Editing an antibody Fv against a DUF4911 protein

The target, a DUF4911 domain-containing protein from Candidatus Binataceae (possibly one domain of it): MDMKSNDRHDDPAASASAGPAIKSVLFWIEPRKMTLFKAIIESYDNLATLRTEDPIHHRLRLYYGIESEADVMDLLDRIAAEFLLRRLE

The starting Fv: VH: EVQLQQSGAEIVRSGASVKLSCAASGFDTRYSIVHWVKQRPEQGLEWIGWILPRISDTAYAPKFQGKATMTADTSSNTAYLQLSRLTSEDTAVYFCNGKSFTPSRPYRDYWGQGTTLTVSS VL: DVLMTQTPLSLPVSLGDQASISCRSSQSLSPNNFGIYFEWYLQKPGQSPKLLIYKASNLASGVPDRFSGSGSGTDFTLKISRVEAEDLGVYYCFQKEQFPFTFGGGTKLEIK

Predicted complex (target, then binder):
């Protein structure tokens, strides 16, 4: 039986090259800083999308494309100490 | 072009107060953190505190509680450091350091040129 | 407060030498889940400080790759693989992990 299952439709190289296009980070933020943090994120053009994961426990999730990961992490590194950010995952 | 321009040198009598300024250009202090750093003659660096100008939130190192007061005016893009009850121990160069998180590229660690304060008897 | 102790206080070198500067914290600098907020600064004579290394090991933008940083916990090291004249000045470590934020006492890199 020929290896029909290895036709282009099931190309393992294409599947292996597919990494996550969108990543996220979950964190806690000091409640007093939440509105300012949102304004900071929104001031960037297409950097990331902020969503409230758990409003009762002040947990936020930031979604970003993998191409933006370095910039997102650099921003978080700049403000984490002053904003009391705590990464939860 | 981004700059932090600090006010000029001051000679002030012991017991008085002084207010130093740090004017930003090329970035928006509403999306920035400003730190203040002290350097006595022939000495190292000492962290005074930070201010978030947009909400006037501050943090001071315990040594500077009651000595330093940080304020900012976002409409003039300027941060201020007030030092009270001056003594000879306050004779130093004072630096501002701005960390902008607006979408200016790249993120930069900006320093003012320093303001020399001399406290005379 | 976290005391940051730098050694040596003065480091005389010849151009082209490797240099190594140590910074020891009085308490472990445990990460707040975003990394270790430990930095190295260079202050050249008559100038403001300039950031060299952030998160203990990451080169800041525009810093030559002859600089490297390492360490965790209480012990941190800055290395310069081949010292050049523009590297002379005073090096400071700085921690932003625990309040209040604190600098080390400085290490002066100077020509023999």
């Amino acid at each position: 039986m020929d290896m029909k299952s290895n036709d282009r439709h099931d190309d393992p190289a294409a599947s292996a090259s597919a990494g996550p296009a969108i990543k996220s980070v979950l964190f806690w933020i000091e409640p007093r800083k939440m509105t300012l943090f949102k304004a900071i994120i929104e001031s960037y053009d297409n950097l990331a999308t902020l969503r409230t994961e758990d409003p009762i426990h002040h947990r936020l999730r930031l979604y970003y494309g993998i191409e933006s990961e370095a910039d997102v992490m650099d921003l978080l590194d700049r403000i984490a100490a002053e904003f009391l950010l705590r990464r939860l995952e | 072009e981004v700059q932090l321009q600090q006010s000029g040198a001051e000679i002030v009598r012991s017991g008085a107060s002084v207010k130093l300024s740090c004017a930003a250009s090329g970035f928006d202090t509403r999306y920035s953190i400003v730190h203040w750093v002290k350097q006595r003659p022939e000495q190292g660096l000492e962290w005074i505190g930070w201010i978030l100008p947009r909400i006037s939130d501050t943090a001071y190192a315990p040594k500077f509680q009651g000595k330093a007061t940080m304020t900012a005016d976002t409409s003039s893009n300027t941060a201020y450091l007030q030092l009270s009850r001056l003594t000879s121990e306050d004779t130093a160069v004072y630096f501002c350091n701005g960390k902008s998180f607006t979408p200016s590229r790249p993120y930069r660690d900006y320093w003012g040129q320093g303001t020399t304060l001399t406290v005379s008897s | 407060d976290v005391l940051m102790t730098q050694t040596p206080l003065s480091l005389p070198v010849s151009l082209g030498d490797q240099a190594s500067i140590s910074c020891r914290s009085s308490q472990s600098l445990s990460p707040n889940n975003f990394g270790i907020y430990f930095e190295w600064y260079l202050q050249k004579p008559g100038q403001s400080p300039k950031l060299l290394i952030y998160k203990a090991s990451n080169l800041a933008s525009g810093v030559p790759d002859r600089f490297s940083g390492s360490g965790s916990g209480t012990d941190f090291t800055l290395k310069i693989s081949r010292v050049e004249a523009e590297d002379l000045g005073v090096y400071y470590c700085f921690q932003k992990e625990q309040f209040p934020f604190t600098f080390g006492g400085g290490t002066k890199l100077e020509i023999k």

The site was mostly helical, spanning target residues Lys33 to Tyr44 and Asp71 to Phe83, along with a loop at Leu85 to Arg87 and the strand residues Val25 and Phe27. Below, H: and L: mark the antibody's heavy and light chains, and unprefixed residues belong to the target. Numbering is sequential along each chain. All structures and outcomes were computed, and none was checked by experiment.

The first mutant had phenylalanine in place of H:Tyr31 in CDR-H1 and glycine in place of L:Asn33 in CDR-L1. Predicted affinity increased. The phenylalanine kept the tyrosine's packing against Ile40 and Ser43, though not Ala39. The glycine gave up a hydrogen bond to the Arg87 backbone and only grazed that residue, while H:Ser104 gained a hydrogen bond to Arg78. Glycine may have let the loop settle more comfortably, but neither edit was tested alone. This pair was carried forward into the parent sequence, the best design so far.

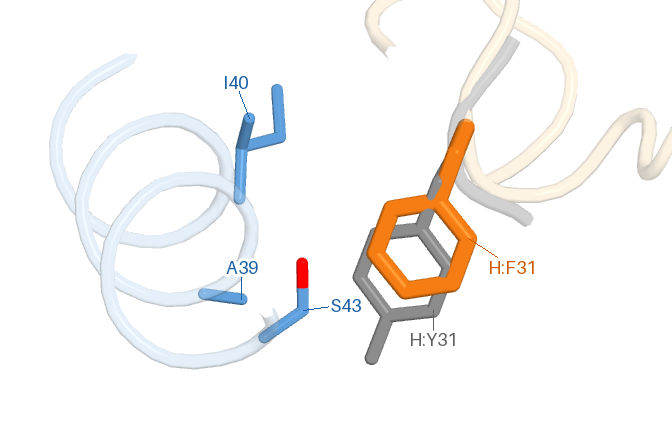
Phenylalanine (orange) in place of H:Tyr31 (gray), with target residues Ala39, Ile40 and Ser43 in blue. In every panel, a dashed line is a polar contact in that particular model; the text goes by what most predictions agree on, which may be fewer bonds.

Arginine in place of L:Lys96 in CDR-L3 was predicted to be neutral. Both side chains formed a salt bridge with Glu82, suggesting that either positive group could serve. Packing on Ala81 was lost, as were the packing of H:His35 on Glu82 and the H:Ser104 bond to Arg78. The lysine stayed.

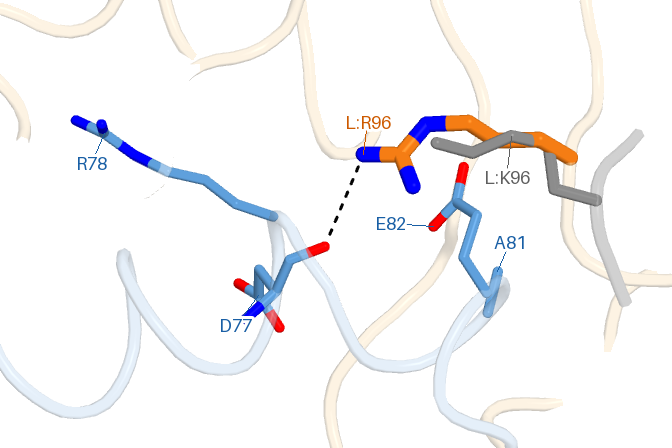
Arginine in place of L:Lys96, near Asp77, Arg78, Ala81 and Glu82.

A CDR-H3 mutant with leucine in place of H:Thr102 and glycine in place of H:Ser104 left predicted affinity about the same. Leucine still lay against Tyr44, although the backbone hydrogen bond to it disappeared. Glycine removed the serine's bond to Arg78, but the backbone of H:Arg105 picked one up, perhaps in compensation. Neither edit was kept.

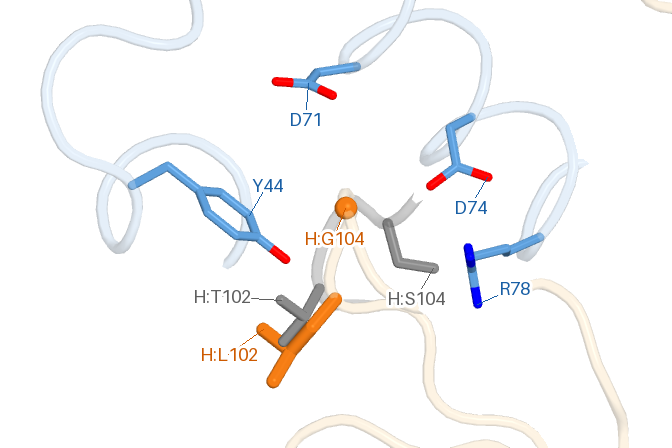
Leucine in place of H:Thr102 and glycine in place of H:Ser104, with Tyr44, Asp71, Asp74 and Arg78.

With arginine in place of H:Phe101 in CDR-H3, predicted affinity decreased sharply. The phenylalanine had nestled against Ile40, Ile79 and Phe83, with its backbone hydrogen-bonded to Tyr44. The mutant could not be placed reliably on the target, so its contacts were unknown, and it was dropped. The likely difficulty was putting a charged group among nonpolar side chains.

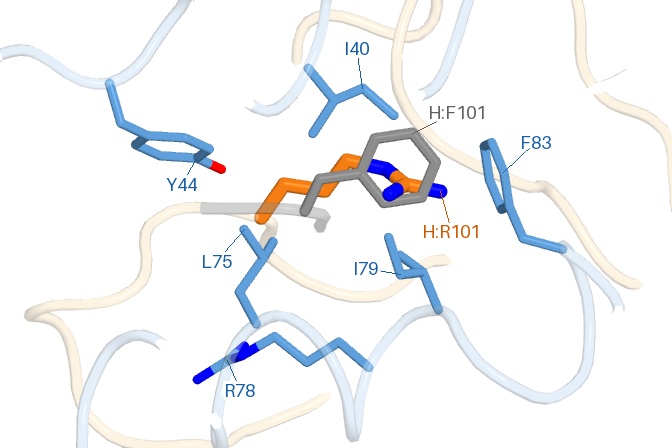
Arginine in place of H:Phe101, with Ile40, Tyr44, Leu75, Arg78, Ile79 and Phe83.

Isoleucine in place of H:Phe31, together with glycine in place of L:Phe34 in CDR-L1, was predicted to be deleterious. The isoleucine only brushed Ile40, where the ring had rested on both Ile40 and Ser43. L:Phe34 had covered Val25, Phe27, Leu76, Ala80 and Leu85 through Arg87, whereas glycine scarcely reached Asp77 and Arg87. A hydrogen bond between the backbones of L:Asn32 and Arg87 also went. Uncovering that broad, largely nonpolar patch was a plausible cost, though the two edits could not be separated. Both rings were retained.

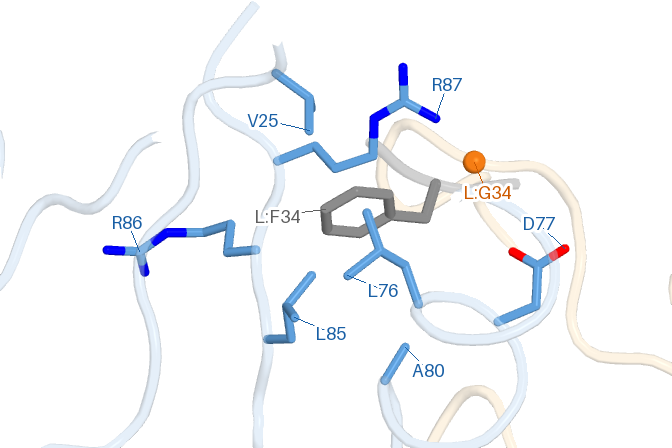
Glycine in place of L:Phe34, with Val25, Leu76, Asp77, Ala80 and Leu85 through Arg87.

Glutamate in place of H:Pro106 in CDR-H3 made no clear difference to predicted affinity. The proline had hardly met Arg78, and the glutamate bonded to it through the backbone rather than through its charge. Meanwhile H:Ser104 lost its bond to Arg78 and L:Phe34 slipped off Val25. It looked like an even trade, and the parent sequence stood.

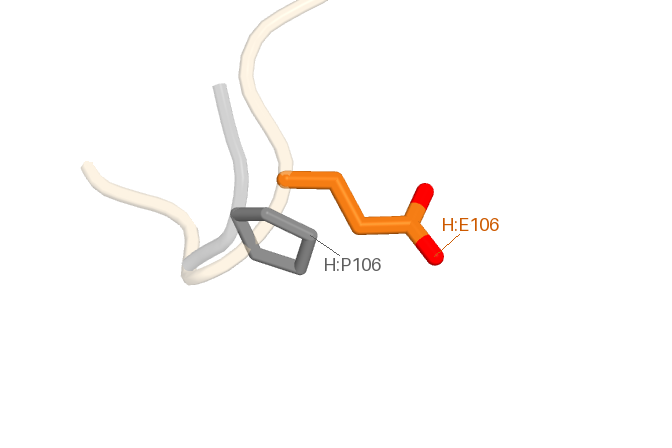
Glutamate in place of H:Pro106, with no target residue near enough to draw.

Another mutant combined glutamate in place of H:Phe101 with lysine in place of the framework residue L:Tyr54. Its predicted affinity decreased. The lysine formed a salt bridge with Asp74, which the tyrosine had only skimmed. The glutamate preserved the backbone bond to Tyr44 but none of the ring's packing against Ile40, Ile79 and Phe83, and H:Ser104 let go of Arg78. The new salt bridge probably could not repay the lost nonpolar contact, a reading consistent with the earlier arginine at H:101. Both edits were discarded.

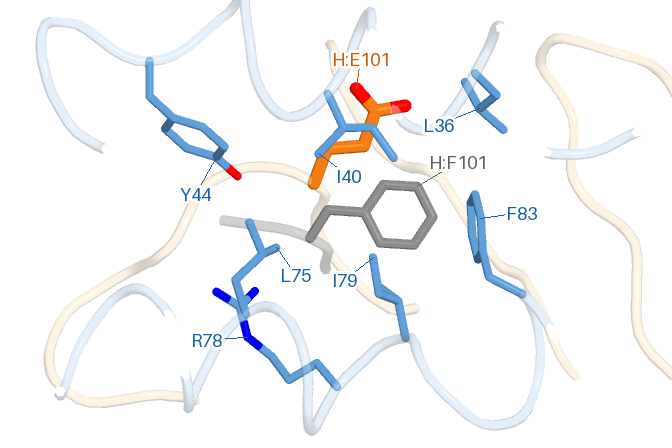
Glutamate in place of H:Phe101, with Leu36, Ile40, Tyr44, Leu75, Arg78, Ile79 and Phe83.

Isoleucine in place of H:Arg105 in CDR-H3 was predicted to be neutral. The arginine had leaned on Ala70, while the isoleucine found no consistent partner. H:Trp50 gained packing on Lys33, and the H:Ser104 bond to Arg78 dropped out. The side chain at H:105 apparently contributed little, and the edit was not adopted.

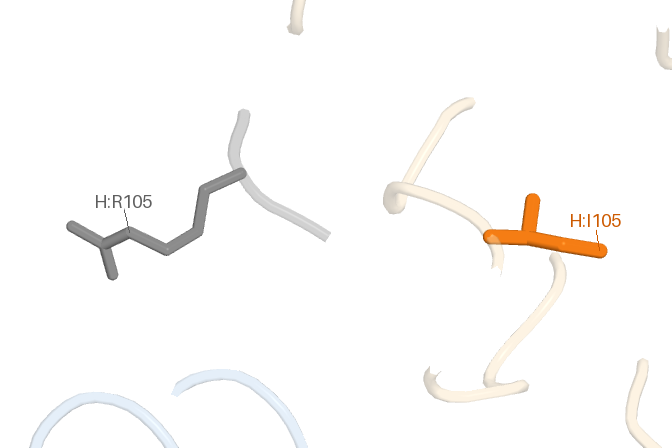
Isoleucine in place of H:Arg105, with the old binder laid onto the new pose and no target residue near enough to draw.

With alanine in place of H:Ser104 and aspartate in place of L:Gly33, predicted affinity decreased. Alanine lacked the hydroxyl that had bonded to Arg78 and made no lasting contact. Aspartate rested against Arg87 without forming a salt bridge, and the backbone bond between L:Asn32 and Arg87 was lost. Since several neutral mutants had also lost the serine's bond, suspicion fell on the aspartate, which may have disturbed a loop shape that glycine allowed. Neither edit was isolated, and neither was kept.

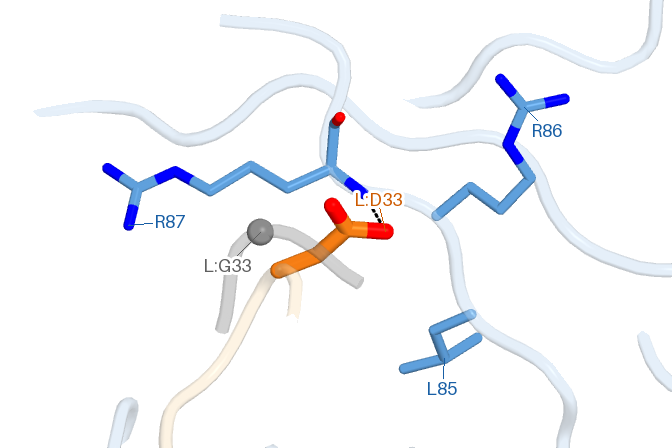
Aspartate in place of L:Gly33, beside Leu85, Arg86 and Arg87.

Valine in place of H:Ile55 in CDR-H2 left predicted affinity essentially unchanged. Although one carbon smaller, valine still reached Leu36. Elsewhere, H:Ser104 switched from Arg78 to Asp71, H:Phe101 and the H:Arg105 backbone engaged Arg78, and H:Leu52 and L:Phe34 lost touch with Lys33 and Val25, respectively. These shifts seemed to cancel, and the parent sequence kept its isoleucine.

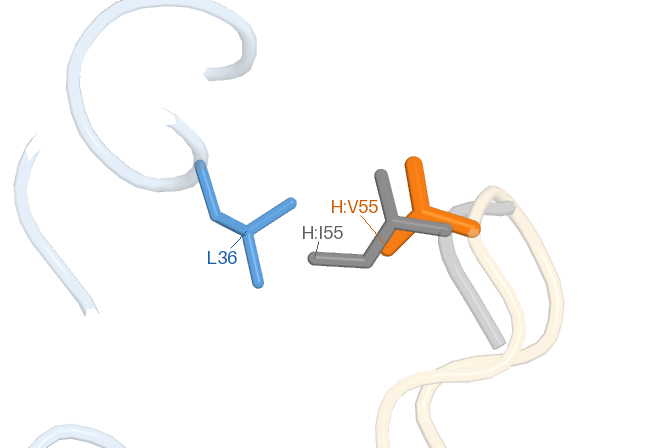
Valine in place of H:Ile55, next to Leu36, with the old binder laid onto the new pose.

Phenylalanine in place of H:Ile55 was predicted to be strongly beneficial. Isoleucine and valine had each met only Leu36, but the ring spread across Leu36, Ala39 and Ile40 on one face of the helix. Around it, H:Arg54 gained a hydrogen bond to Ser43, H:Asp57 came against Leu36, and H:Phe101 against Arg78. The H:Leu52 contact with Lys33 and the H:Phe101 backbone bond to Tyr44 were lost. The larger side chain probably buried nonpolar surface beyond the reach of the smaller two. This mutant became the parent sequence.

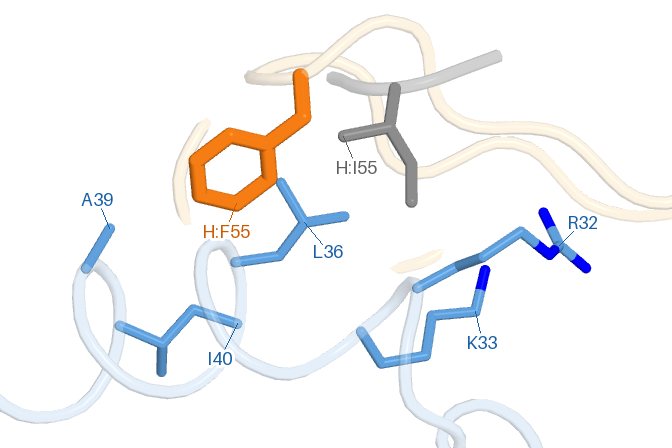
Phenylalanine in place of H:Ile55, with Arg32, Lys33, Leu36, Ala39 and Ile40.

Glutamate in place of H:Thr102 decreased predicted affinity. In this parent sequence, threonine both hydrogen-bonded to Tyr44 and lay against it. Glutamate made only glancing contact with Tyr44, Asp74 and Arg78, so it apparently gave up a close fit without finding a partner for its charge. The threonine remained.

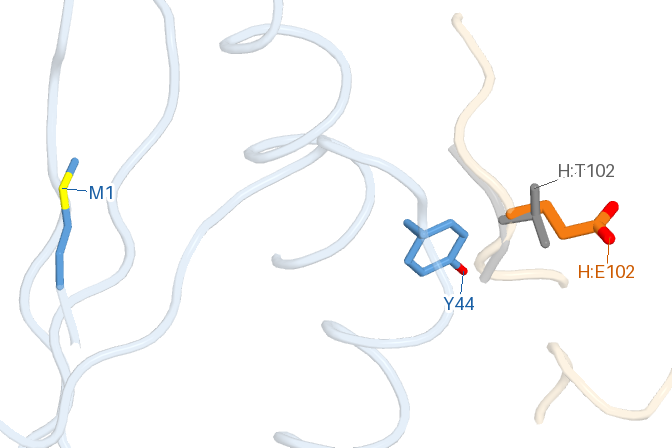
Glutamate in place of H:Thr102, with Met1 and Tyr44.

A mutant with tyrosine in place of H:Asp57 in CDR-H2 and leucine in place of H:Ser100 in CDR-H3 was predicted to be neutral. Tyrosine exchanged the salt bridge with Lys33 for packing against it and stayed on Leu36. Leucine kept the serine's bond to Arg78, which ran through the binder's backbone. H:Tyr107 gained contacts with Asp77 and H:Phe101 recovered its bond to Tyr44, while H:Thr102 lost its hold on Tyr44 and H:Ser104 its backbone bond to Asp74. Gains and losses presumably balanced, and the pair was set aside.

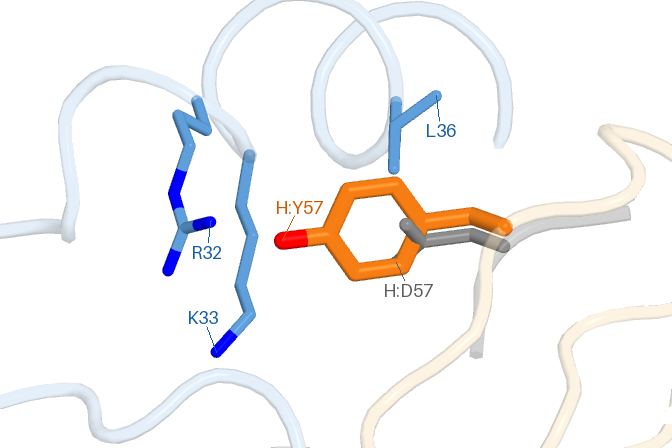
Tyrosine in place of H:Asp57, with Arg32, Lys33 and Leu36.

Tryptophan in place of H:Thr102 was predicted to be deleterious. Despite its size, it merely grazed Tyr44 and Arg78, losing the threonine's hydrogen bond and packing, although the H:Phe101 backbone bonded to Tyr44 again. Like glutamate, and unlike the earlier leucine, it seemed unable to sit closely against Tyr44. The edit was not kept.

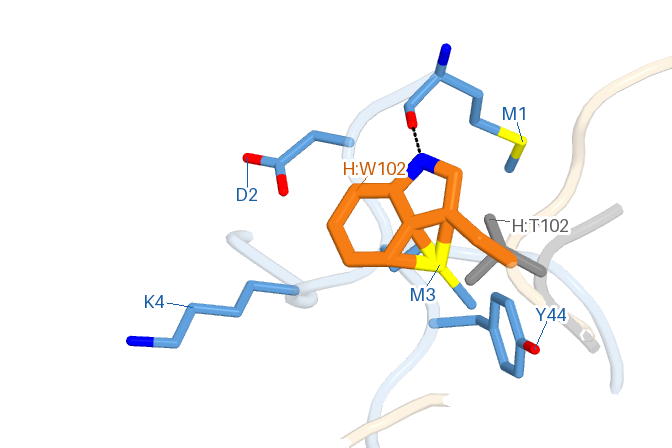
Tryptophan in place of H:Thr102, with Met1 through Lys4 and Tyr44.

Arginine in place of L:Lys96, now in the parent sequence carrying H:Phe55, again left predicted affinity about the same. This time it held both the Glu82 salt bridge and the Ala81 contact. A backbone bond to Arg78 passed from H:Ser100 to H:Thr102, and the bonds from H:Ser104 to Asp74 and from L:Tyr37 to Asp77 were lost. The two positive side chains looked interchangeable, and lysine was retained.

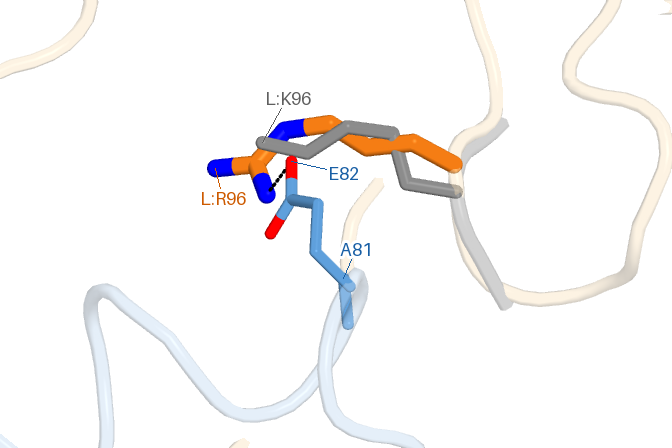
Arginine in place of L:Lys96, with Ala81 and Glu82.

The best design overall had phenylalanine in place of H:Tyr31, phenylalanine in place of H:Ile55 and glycine in place of L:Asn33. Its predicted affinity was far higher than that of the starting Fv, and its interface was modelled with confidence.

The final Fv: VH: EVQLQQSGAEIVRSGASVKLSCAASGFDTRFSIVHWVKQRPEQGLEWIGWILPRFSDTAYAPKFQGKATMTADTSSNTAYLQLSRLTSEDTAVYFCNGKSFTPSRPYRDYWGQGTTLTVSS VL: DVLMTQTPLSLPVSLGDQASISCRSSQSLSPNGFGIYFEWYLQKPGQSPKLLIYKASNLASGVPDRFSGSGSGTDFTLKISRVEAEDLGVYYCFQKEQFPFTFGGGTKLEIK

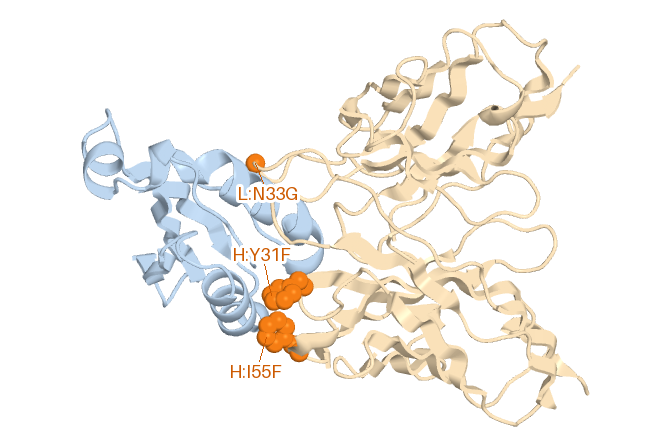
The final complex, with the target in pale blue, the binder in pale orange and the side chains that differ from the start as orange spheres.

For this target, the predictions favored aromatic rings on three nonpolar patches: H:Phe55 over Leu36, Ala39 and Ile40, H:Phe101 against Ile40, Leu75 and Ile79, and L:Phe34 across Phe27, Leu76, Ala80 and Leu85. Single edits supported the first two. The evidence for L:Phe34 came only from paired edits, as did that for a ring at H:31 and glycine at L:33. Around these patches, the models favored a modest, uncharged side chain at H:102 that could lie against Tyr44, and accepted either lysine or arginine at L:96 opposite Glu82. L:Lys55 paired with Asp77 but was never varied.

Edits at H:57, H:100, H:105 and H:106 were tolerated without predicted gain. The changes to avoid, by these predictions, were a charge of either sign at H:101, glutamate or tryptophan at H:102 and, less certainly, removing the ring at L:34 or putting aspartate at L:33.